The target is dUTP diphosphatase, shown here as a sequence that may be one domain of it.

Target sequence: MNPDTRLRIELRDPAARLPTQAHHGDACFDLYAPRQVEVLAGTTVAVDTGLAIELEEGWEAQIRGRSGLARQGILVHPGTIDFQYRLNLWVLIHNLSAATYVVQAGDRIAQMKISRVWQVELVEAAVRPTARGGLGSSGR

Starting binder, the first baseline: GPEKDMEVMEMYVEYFSMVQNDVNLYKYAKSIAVVLNAKKGTATVTFKSEDDAKDMKKKMKKAIKKTLKDFESKVKFKISSKSKKTVQLVLTN

Co-folded model of the target and the binder:
Amino acid sequence: MNPDTRLRIELRDPAARLPTQAHHGDACFDLYAPRQVEVLAGTTVAVDTGLAIELEEGWEAQIRGRSGLARQGILVHPGTIDFQYRLNLWVLIHNLSAATYVVQAGDRIAQMKISRVWQVELVEAAVRPTARGGLGSSGR
Amino acid sequence: GPEKDMEVMEMYVEYFSMVQNDVNLYKYAKSIAVVLNAKKGTATVTFKSEDDAKDMKKKMKKAIKKTLKDFESKVKFKISSKSKKTVQLVLTN
Repeated sequence: MNPDTRLRIELRDPAARLPTQAHHGDACFDLYAPRQVEVLAGTTVAVDTGLAIELEEGWEAQIRGRSGLARQGILVHPGTIDFQYRLNLWVLIHNLSAATYVVQAGDRIAQMKISRVWQVELVEAAVRPTARGGLGSSGR
Repeated sequence: GPEKDMEVMEMYVEYFSMVQNDVNLYKYAKSIAVVLNAKKGTATVTFKSEDDAKDMKKKMKKAIKKTLKDFESKVKFKISSKSKKTVQLVLTN
């Protein structure tokens, strides 16, 4: 097996859990909450995963929400983790619902995707048209 | 604006994370709750014993002072005992 990159993970909280993929090759790793945390309605709470990661240069991590939580009005603020970041991974949760959301120890609270950072040259120019119109052009 | 509000909240988390690592809060804390808004960040830490809370309050105070100095930050802090086993650290920008 020849991985594209290696990522060091430190479990700084003894209750933390190593991120997992349900299947080999899945795009995202599940992130777990090491401890119970209450997220009151209408508040923003930072949940510590208890993990720190070390990315190789040229790589980044993206923290994303889970669709099941989003349906309940529990929004995870997306986070970009660059290769020099060495503090704990925190998941920022906005509770937009009317009820308290209780994170249990061992719950999956977010997803992490490891992605390559591409070097991109930006060229200012008129954008060329295509045959495809804008999606959802309402004819409005 | 909203972008600046998120930057401030992320800054609070960075400072709390520095304190947490400096004092090895995981070893002593039963629970850690961090509530954020644009005006303040509040870390409420419940400890397993009153002795741990008293000891850790002192260590957390030293750690946040060092953190704010190292970042040359204008953020203010207040640390208090909310109960025998609970310490609260509040950051305001």

Every structure and every binding outcome below was computed, not measured.

## Trial 1: E14R and Q20K

The modeled complex suggested that E14R with Q20K, versus the baseline, loosened binding to the target by a large margin. Both positions lie on the binder's first helix. E14 had packed against the target's L87, a loop residue, while R14 only grazed it. Q20 had hydrogen-bonded to the target's D48, and K20 replaced that with a salt bridge, positive lysine to negative aspartate. The backbone of the binder's K30 also gained a hydrogen bond to the target's R35, but L36 lost its packing on L92. A fair inference is that the new charge pairing did not make up for the lost packing. The starting design stayed the baseline.

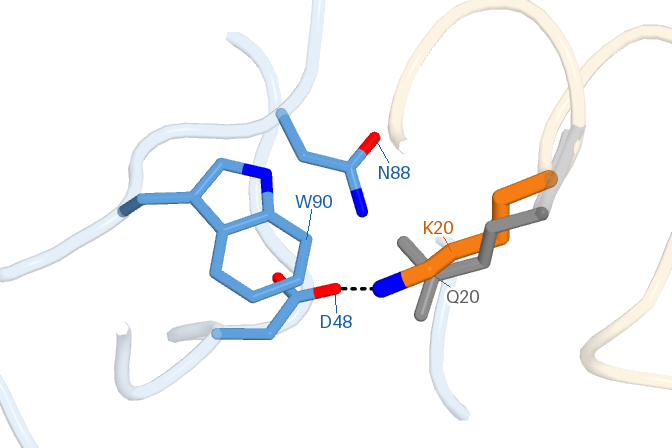
Close-up of Q20K, with the old side chain in gray, the new one in orange and the target's D48, N88 and W90 in blue. Each close-up shows one of several predicted models, with close polar atoms joined by dashes; a bond that most other predictions lack is treated as absent in the text.

## Trial 2: N21E and I32G

Following N21E and I32G, the target was predicted to be bound far worse than by the baseline. N21, on the first helix, had lightly touched the target's R12, L87 and N88; E21 kept only a faint touch on L87. I32, on the binder's first strand, had no steady target contact, and G32 formed a backbone-to-backbone hydrogen bond with D48. The whole binder shifted in the model, however. E14 lost its packing on L87, Q20 its hydrogen bond to D48, and L36 its packing on L92. Glycine is the most flexible residue, which may have unsettled the strand, though the pair was never separated. Neither edit was kept.

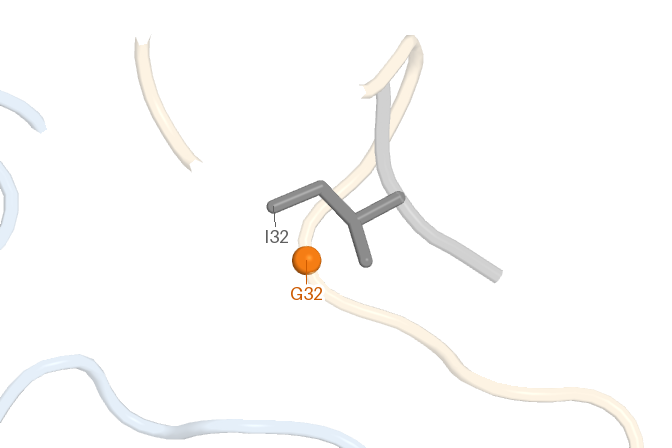
Close-up of I32G, where no target residue is close enough to be drawn.

## Trial 3: S17H and L36M

S17H with L36M / the target: predicted strongly unfavorable. S17, on the first helix, had packed against the target's L87 and W90, and its side chain had hydrogen-bonded to W90 and to the backbone of N88. L36, on the first strand, had packed on T44 and L92 while its backbone paired with that of T44. The variant's placement was too uncertain for its new contacts to be read. Histidine is much bulkier than serine, so crowding at position 17 is a possible cause, but the model cannot confirm it. The baseline was unchanged.

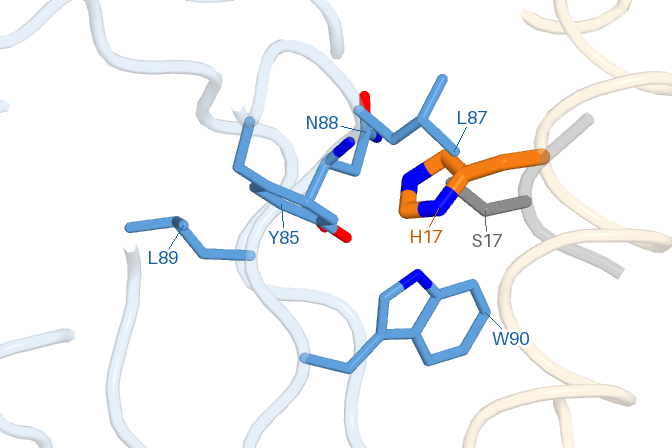
Close-up of S17H, with the target's Y85, L87, N88, L89 and W90.

## Trial 4: M6Q and Q20T

By prediction, it seemed that M6Q with Q20T, when placed in the baseline, was unfavorable to binding. M6 sits near the start of the first helix, where it had packed on two target histidines, H77 and H94. Q6 still packed on H77 and added a hydrogen bond to it, but lost H94. Further along the helix, T20 only brushed D48, N88 and W90, without the hydrogen bond to D48 that Q20 had made. The binder's N21 gained a hydrogen bond to the target's N88. Threonine's shorter side chain probably explains the lost reach toward D48. The starting design remained the baseline.

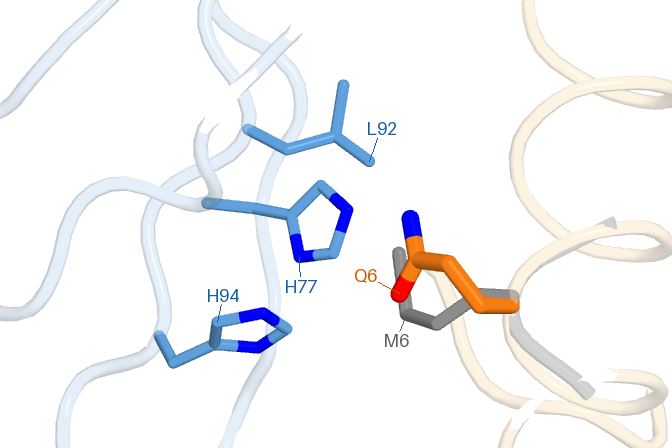
Close-up of M6Q, with the target's H77, L92 and H94.

## Trial 5: M6F and M9V

Once the M6F and M9V variant was considered, binding of the binder to the target was expected to decrease greatly relative to the baseline. Both edits lie on the first helix. F6 kept the packing on H77 but lost H94. V9 packed on L92, where M9 had only lightly touched T44. Nearby, L36 gave up T44 and L92 for A46, and E14 lost L87. The inference is that the new nonpolar contacts came at the expense of existing ones. Which edit did more harm is unknown, and neither was carried forward.

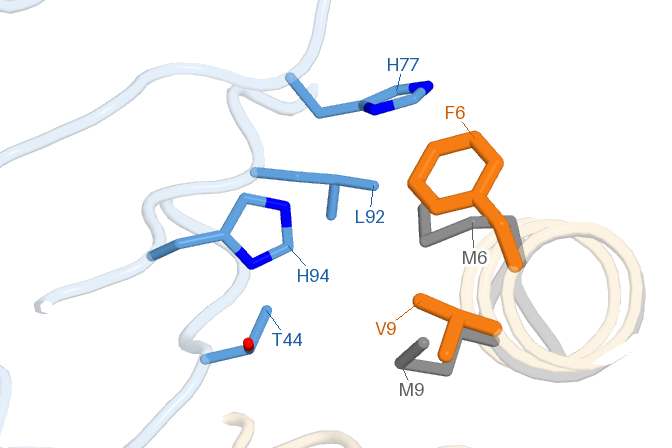
Close-up of M6F and M9V, with the target's T44, H77, L92 and H94.

## Trial 6: S17D and F71L

The modeled complex suggested that S17D with F71L, versus the baseline, tightened binding to the target. D17 kept everything S17 had done on the first helix: packing on L87 and W90, a hydrogen bond to W90, and a side-chain hydrogen bond to the backbone of N88. It also packed against N88 itself. Aspartate is slightly larger than serine and still polar, which may account for the added contact. F71, on the binder's second helix, had no steady target contact, and neither did L71, so its share is unclear. Both edits were carried forward, making this variant the new baseline.

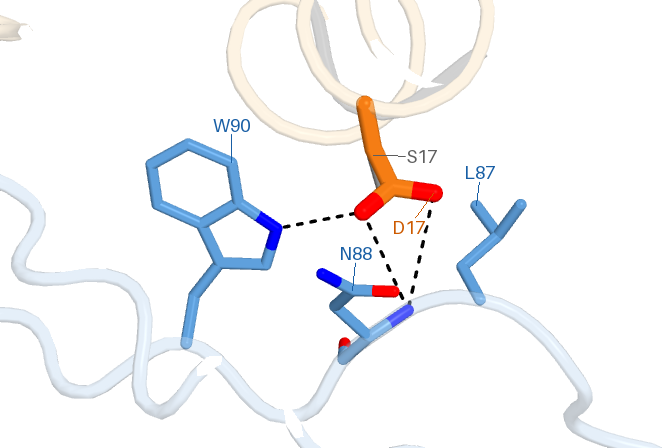
Close-up of S17D, with the target's L87, N88 and W90.

## Trial 7: K30V and V35F

Following K30V and V35F, the target was predicted to be bound far worse than by the baseline. Both residues are on the first strand. K30 had lightly touched the target's R35; V30 formed a backbone hydrogen bond to it. V35 had brushed T44 and V45, and F35 kept only a slight touch on T44. These changes are small and partly favorable, so the contacts do not explain so large a predicted loss. The baseline kept K30 and V35.

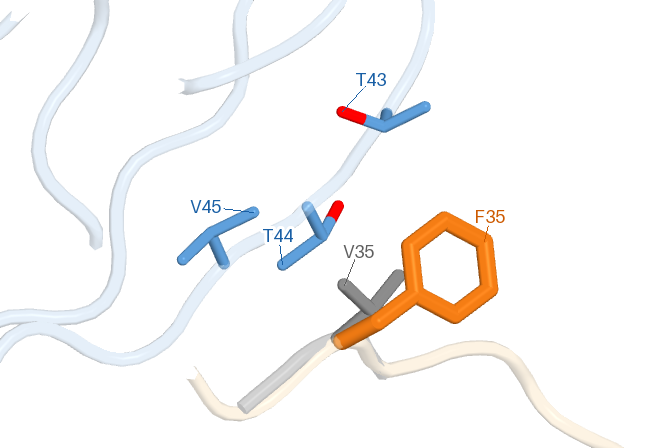
Close-up of V35F, with the target's T43, T44 and V45.

## Trial 8: D17H and N21V

D17H with N21V / the target: predicted strongly unfavorable. On the first helix, H17 still packed on L87, N88 and W90 and still hydrogen-bonded to the backbone of N88, but it lost the hydrogen bond to W90. One turn along, N21 had lightly touched R12 and N88, while V21 had no steady contact. M18 also lost its packing on L87. Valine cannot hydrogen-bond through its side chain, so it suits a polar residue such as N88 poorly. That may have contributed, alongside the loss at position 17. The baseline kept D17 and N21.

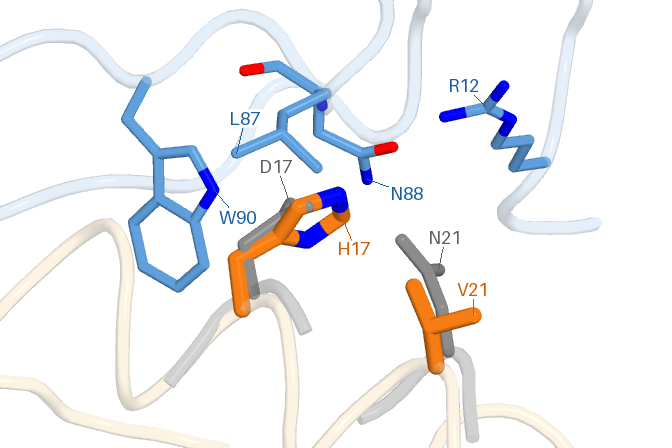
Close-up of D17H and N21V, with the target's R12, L87, N88 and W90.

## Trial 9: V13Y and V34F

By prediction, it seemed that V13Y with V34F, when placed in the baseline, was highly unfavorable to binding. V13, on the first helix, had packed on the target's W90. V34, on the first strand, had packed on A46 and W90 while its backbone hydrogen-bonded with that of A46. The model could not place the variant reliably, so the new contacts are unknown. Both edits put a large aromatic ring where a small valine had been, and overcrowding is a reasonable inference. The baseline kept both valines.

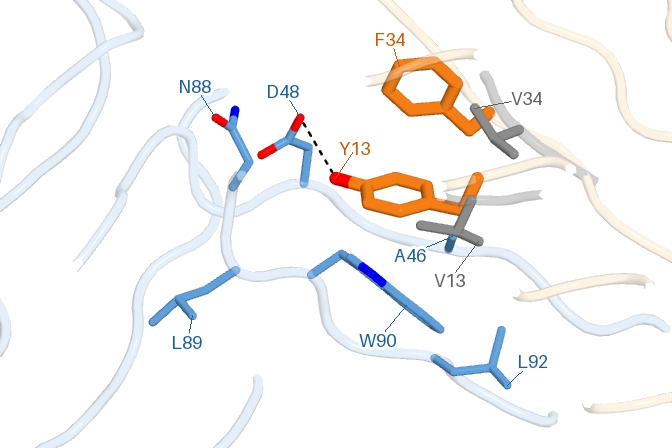
Close-up of V13Y and V34F, with the target's A46, D48, N88, L89, W90 and L92.

## Trial 10: D17R and Y26Q

Once the D17R and Y26Q variant was considered, binding of the binder to the target was expected to decrease relative to the baseline. R17 made plenty of contact: it packed on Y85, L87 and W90, and its side chain hydrogen-bonded to Y85 and to the backbones of N88 and W90. In the loop after the first helix, Y26 had packed on R12 and D13 and hydrogen-bonded to D48 and N88. Q26 kept only R12 and the bond to N88. M9, V13 and E14 gained contacts with T44, L92 and Y85, but E14 and M18 both lost L87. Glutamine lacks tyrosine's aromatic ring, which may explain the thinner packing at 26. The baseline was retained.

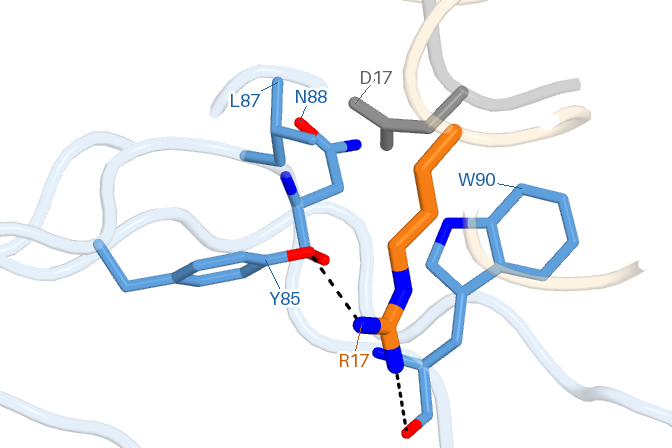
Close-up of D17R, with the target's Y85, L87, N88 and W90.

## Trial 11: E10N and V34S

The modeled complex suggested that E10N with V34S, versus the baseline, loosened binding to the target by a large margin. E10, on the first helix, had only lightly touched H77 and L92. V34, on the first strand, had covered A46 and W90 and paired backbones with A46. The variant's own position was not reliably modeled, so its contacts cannot be described. Serine is small and polar, and it probably covers nonpolar A46 and W90 less well than valine. Neither edit was kept.

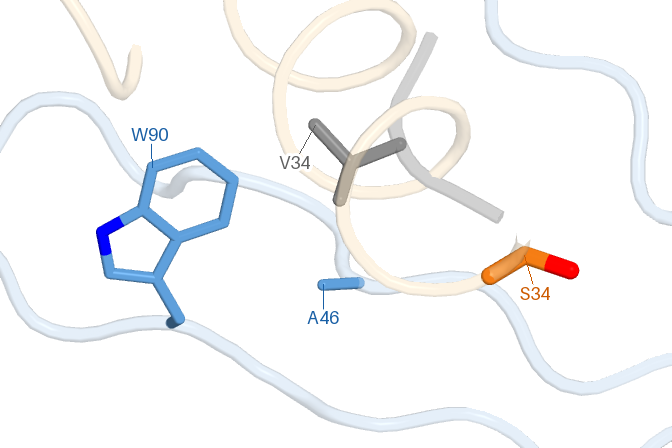
Close-up of V34S, laid onto the earlier design's pose, with the target's A46 and W90.

## Trial 12: E10D and V13L

Following E10D and V13L, the target was predicted to be bound far worse than by the baseline. D10 lost even the faint touch E10 had on H77 and L92. L13 kept V13's packing on W90 and added A46. Elsewhere, the backbone of Y26 gained a hydrogen bond to R35, but M18 lost L87, and L36 lost both T44 and L92. Leucine is larger than valine, and its extra bulk may have cost the neighbors their places. The baseline kept E10 and V13.

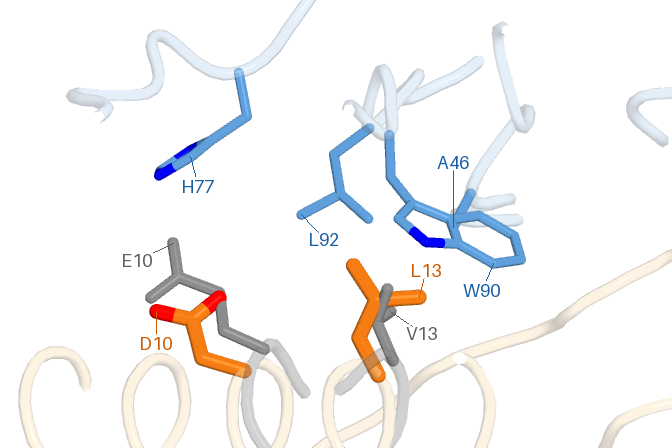
Close-up of V13L and E10D, with the target's A46, H77, W90 and L92.

## Trial 13: K30E and L36I

K30E with L36I / the target: predicted to have no effect. Both sit on the first strand. E30 touched R35 as lightly as K30 had. I36 reproduced L36's role exactly, with a backbone pairing to T44 and packing on T44 and L92. M9 gained packing on T44, and V13 on A46. Isoleucine and leucine are nonpolar and equal in size, which fits the unchanged contacts. With no predicted gain, the baseline kept K30 and L36.

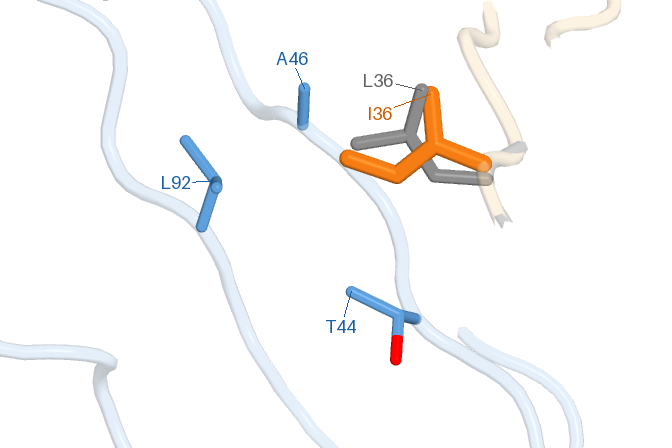
Close-up of L36I, with the target's T44, A46 and L92.

## Trial 14: Y26S and V35Y

By prediction, it seemed that Y26S with V35Y, when placed in the baseline, was unfavorable to binding. In the loop, S26 hydrogen-bonded through its side chain to the backbone of R12, packed on D13, and formed a backbone hydrogen bond to R35. It lost tyrosine's bonds to D48 and N88. On the strand, Y35 reached more of the target than V35 had, packing on L40, T43 and V45 and hydrogen-bonding to the backbone of E38. Serine is probably too short to replace tyrosine's reach. The baseline kept Y26 and V35.

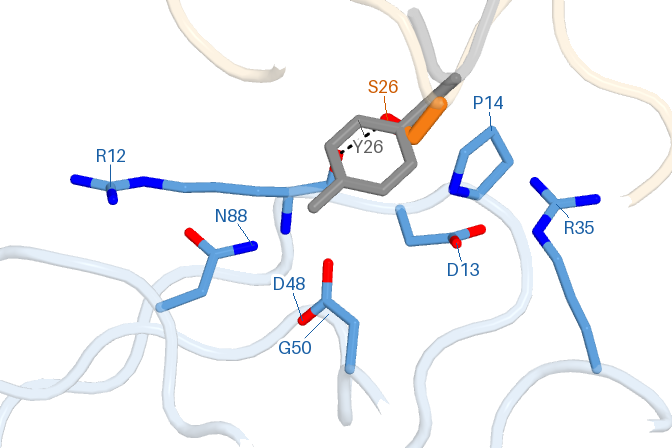
Close-up of Y26S, with the target's R12, D13, P14, R35, D48, G50 and N88.

## Trial 15: Y26W and V34A

Once the Y26W and V34A variant was considered, binding of the binder to the target was expected to decrease greatly relative to the baseline. Y26 had combined packing on R12 and D13 with hydrogen bonds to D48 and N88, and V34 had packed on A46 and W90. The variant could not be placed with confidence, so nothing firm can be said of its new contacts. Alanine is smaller than valine and would be expected to cover less of W90. The effect of tryptophan at 26 cannot be separated from that. The baseline was unchanged.

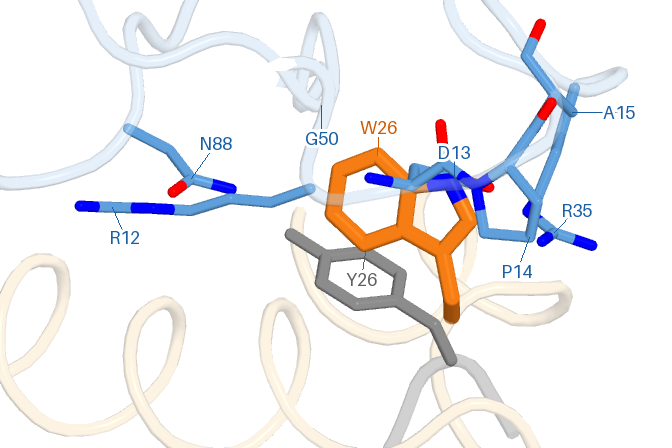
Close-up of Y26W, laid onto the earlier design's pose, with the target's R12, D13, P14, A15, R35, G50 and N88.

## Trial 16: E10L and Q20F

The modeled complex suggested that E10L with Q20F, versus the baseline, tightened binding to the target. On the first helix, E10's faint touch on H77 and L92 became firm packing of L10 on L92. Q20 had packed on W90 and hydrogen-bonded to D48; F20 gave up the bond but kept the packing. N21 gained a hydrogen bond to N88, and Y26 gained packing on D48 and a backbone hydrogen bond to R35. Nonpolar side chains facing L92 and W90 are a plausible source of the gain, though the two edits were not tested apart. Both were carried forward into a new baseline.

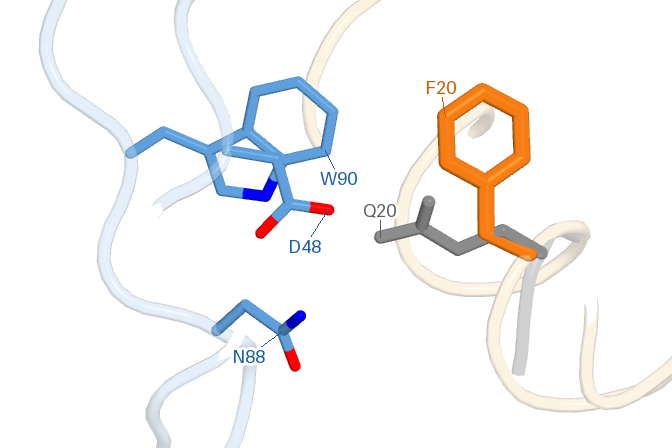
Close-up of Q20F, with the target's D48, N88 and W90.

## Trial 17: V13A and L36A

Following V13A and L36A, the target was predicted to be bound far worse than by the baseline. V13 had packed on W90 from the helix, and L36 on T44 and L92 from the strand. No trustworthy placement came out of the model, so the contacts of A13 and A36 are unknown. Alanine's side chain is a single methyl group, and the likely cost is nonpolar surface left uncovered at one or both sites. The baseline kept V13 and L36.

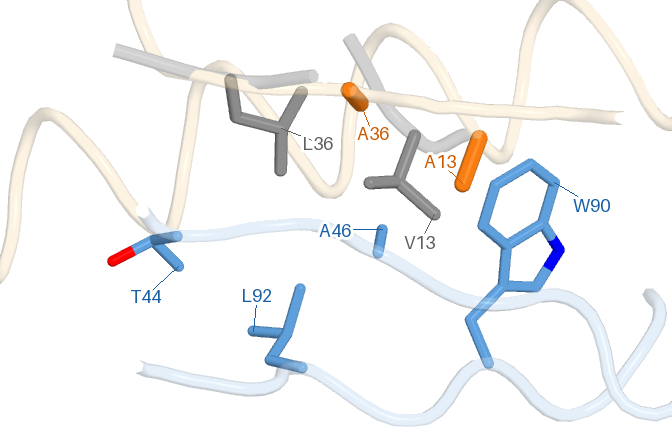
Close-up of L36A and V13A, with the target's T44, A46, W90 and L92.

## Trial 18: M6R and E14P

M6R with E14P / the target: predicted unfavorable. R6 still packed on H77, as M6 had in this baseline, and P14 still packed on L87, as E14 had. The one listed loss was L36's packing on T44, across on the strand. Proline tends to disrupt helices, and position 14 is within one, so a disturbed helix is a possible cause that the contacts do not show directly. The baseline kept M6 and E14.

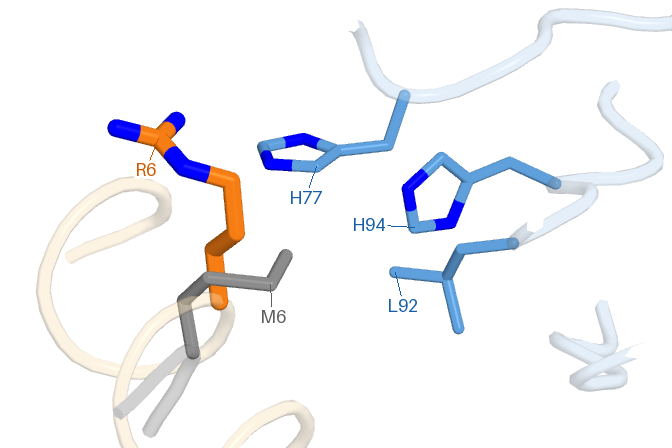
Close-up of M6R, with the target's H77, L92 and H94.

## Trial 19: D17V and A29S

By prediction, it seemed that D17V with A29S, when placed in the baseline, was unfavorable to binding. V17 still packed on L87 and N88, but lost W90 and both hydrogen bonds, as expected of a side chain with no polar group. In the loop, S29 kept the backbone hydrogen bond to R35 that A29 had made. L10 moved from L92 to W90 and V13 gained A46, while F20 and V34 both lost W90. The baseline kept D17 and A29.

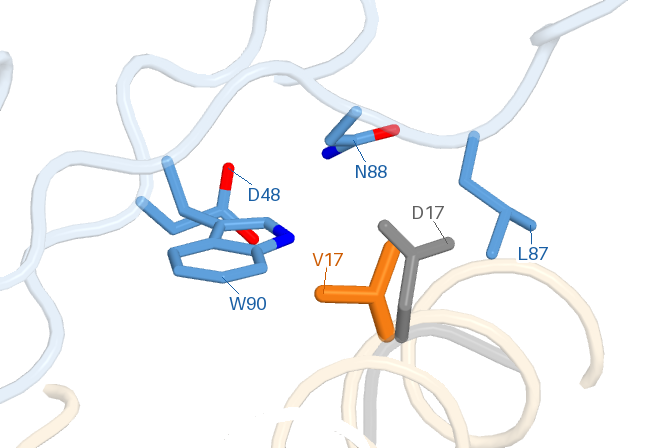
Close-up of D17V, with the target's D48, L87, N88 and W90.

## The final design

The best design overall was the baseline set in trial 16, which carries S17D, F71L, E10L and Q20F. It was predicted to bind far better than the starting design.

Final binder sequence: GPEKDMEVMLMYVEYFDMVFNDVNLYKYAKSIAVVLNAKKGTATVTFKSEDDAKDMKKKMKKAIKKTLKDLESKVKFKISSKSKKTVQLVLTN

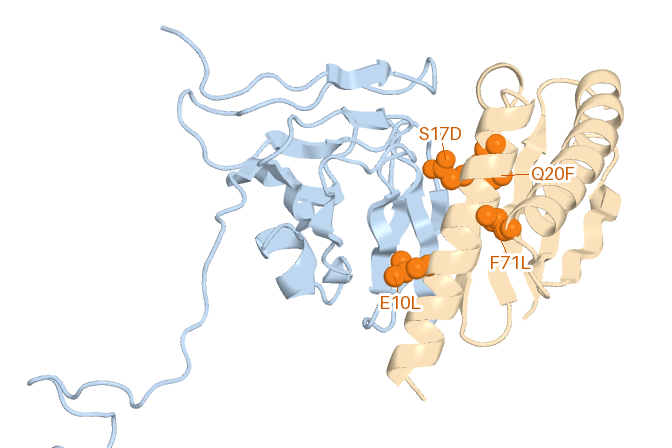
The whole final complex, with the target in pale blue, the binder in pale orange, and the side chains that differ from the start as orange spheres.

## What this target wants from a binder

The predictions favor a helix and a strand that together cover the target's W90 and L92, with polar contacts at the edge. Most edits were tested in pairs, so these lessons describe patterns, not isolated effects.

On the strand, positions 34 and 36 lie against A46, W90, T44 and L92 and pair backbones with the target. Valine was favored at 34 over phenylalanine, serine and alanine. At 36, leucine and isoleucine looked interchangeable, while variants with methionine or alanine fared far worse. On the helix, position 13 favored valine: tyrosine, leucine and alanine all came with large predicted losses. Positions 10 and 20 favored nonpolar leucine and phenylalanine, facing L92 and W90. Methionine was favored at 6, beside H77.

Position 17 favored a compact polar side chain, with aspartate ahead of serine. Arginine there hydrogen-bonded well and still came with a loss, so hydrogen bonds alone did not predict success. Asparagine at 21 and tyrosine at 26 served the polar rim around N88, D48, R12 and D13, and every replacement tried there accompanied a loss.

The predictions advise against trimming the nonpolar core to alanine, crowding it with large rings at 13 or 34, or trading packing for a new salt bridge, as in trial 1. They also advise caution with glycine at 32 and proline at 14.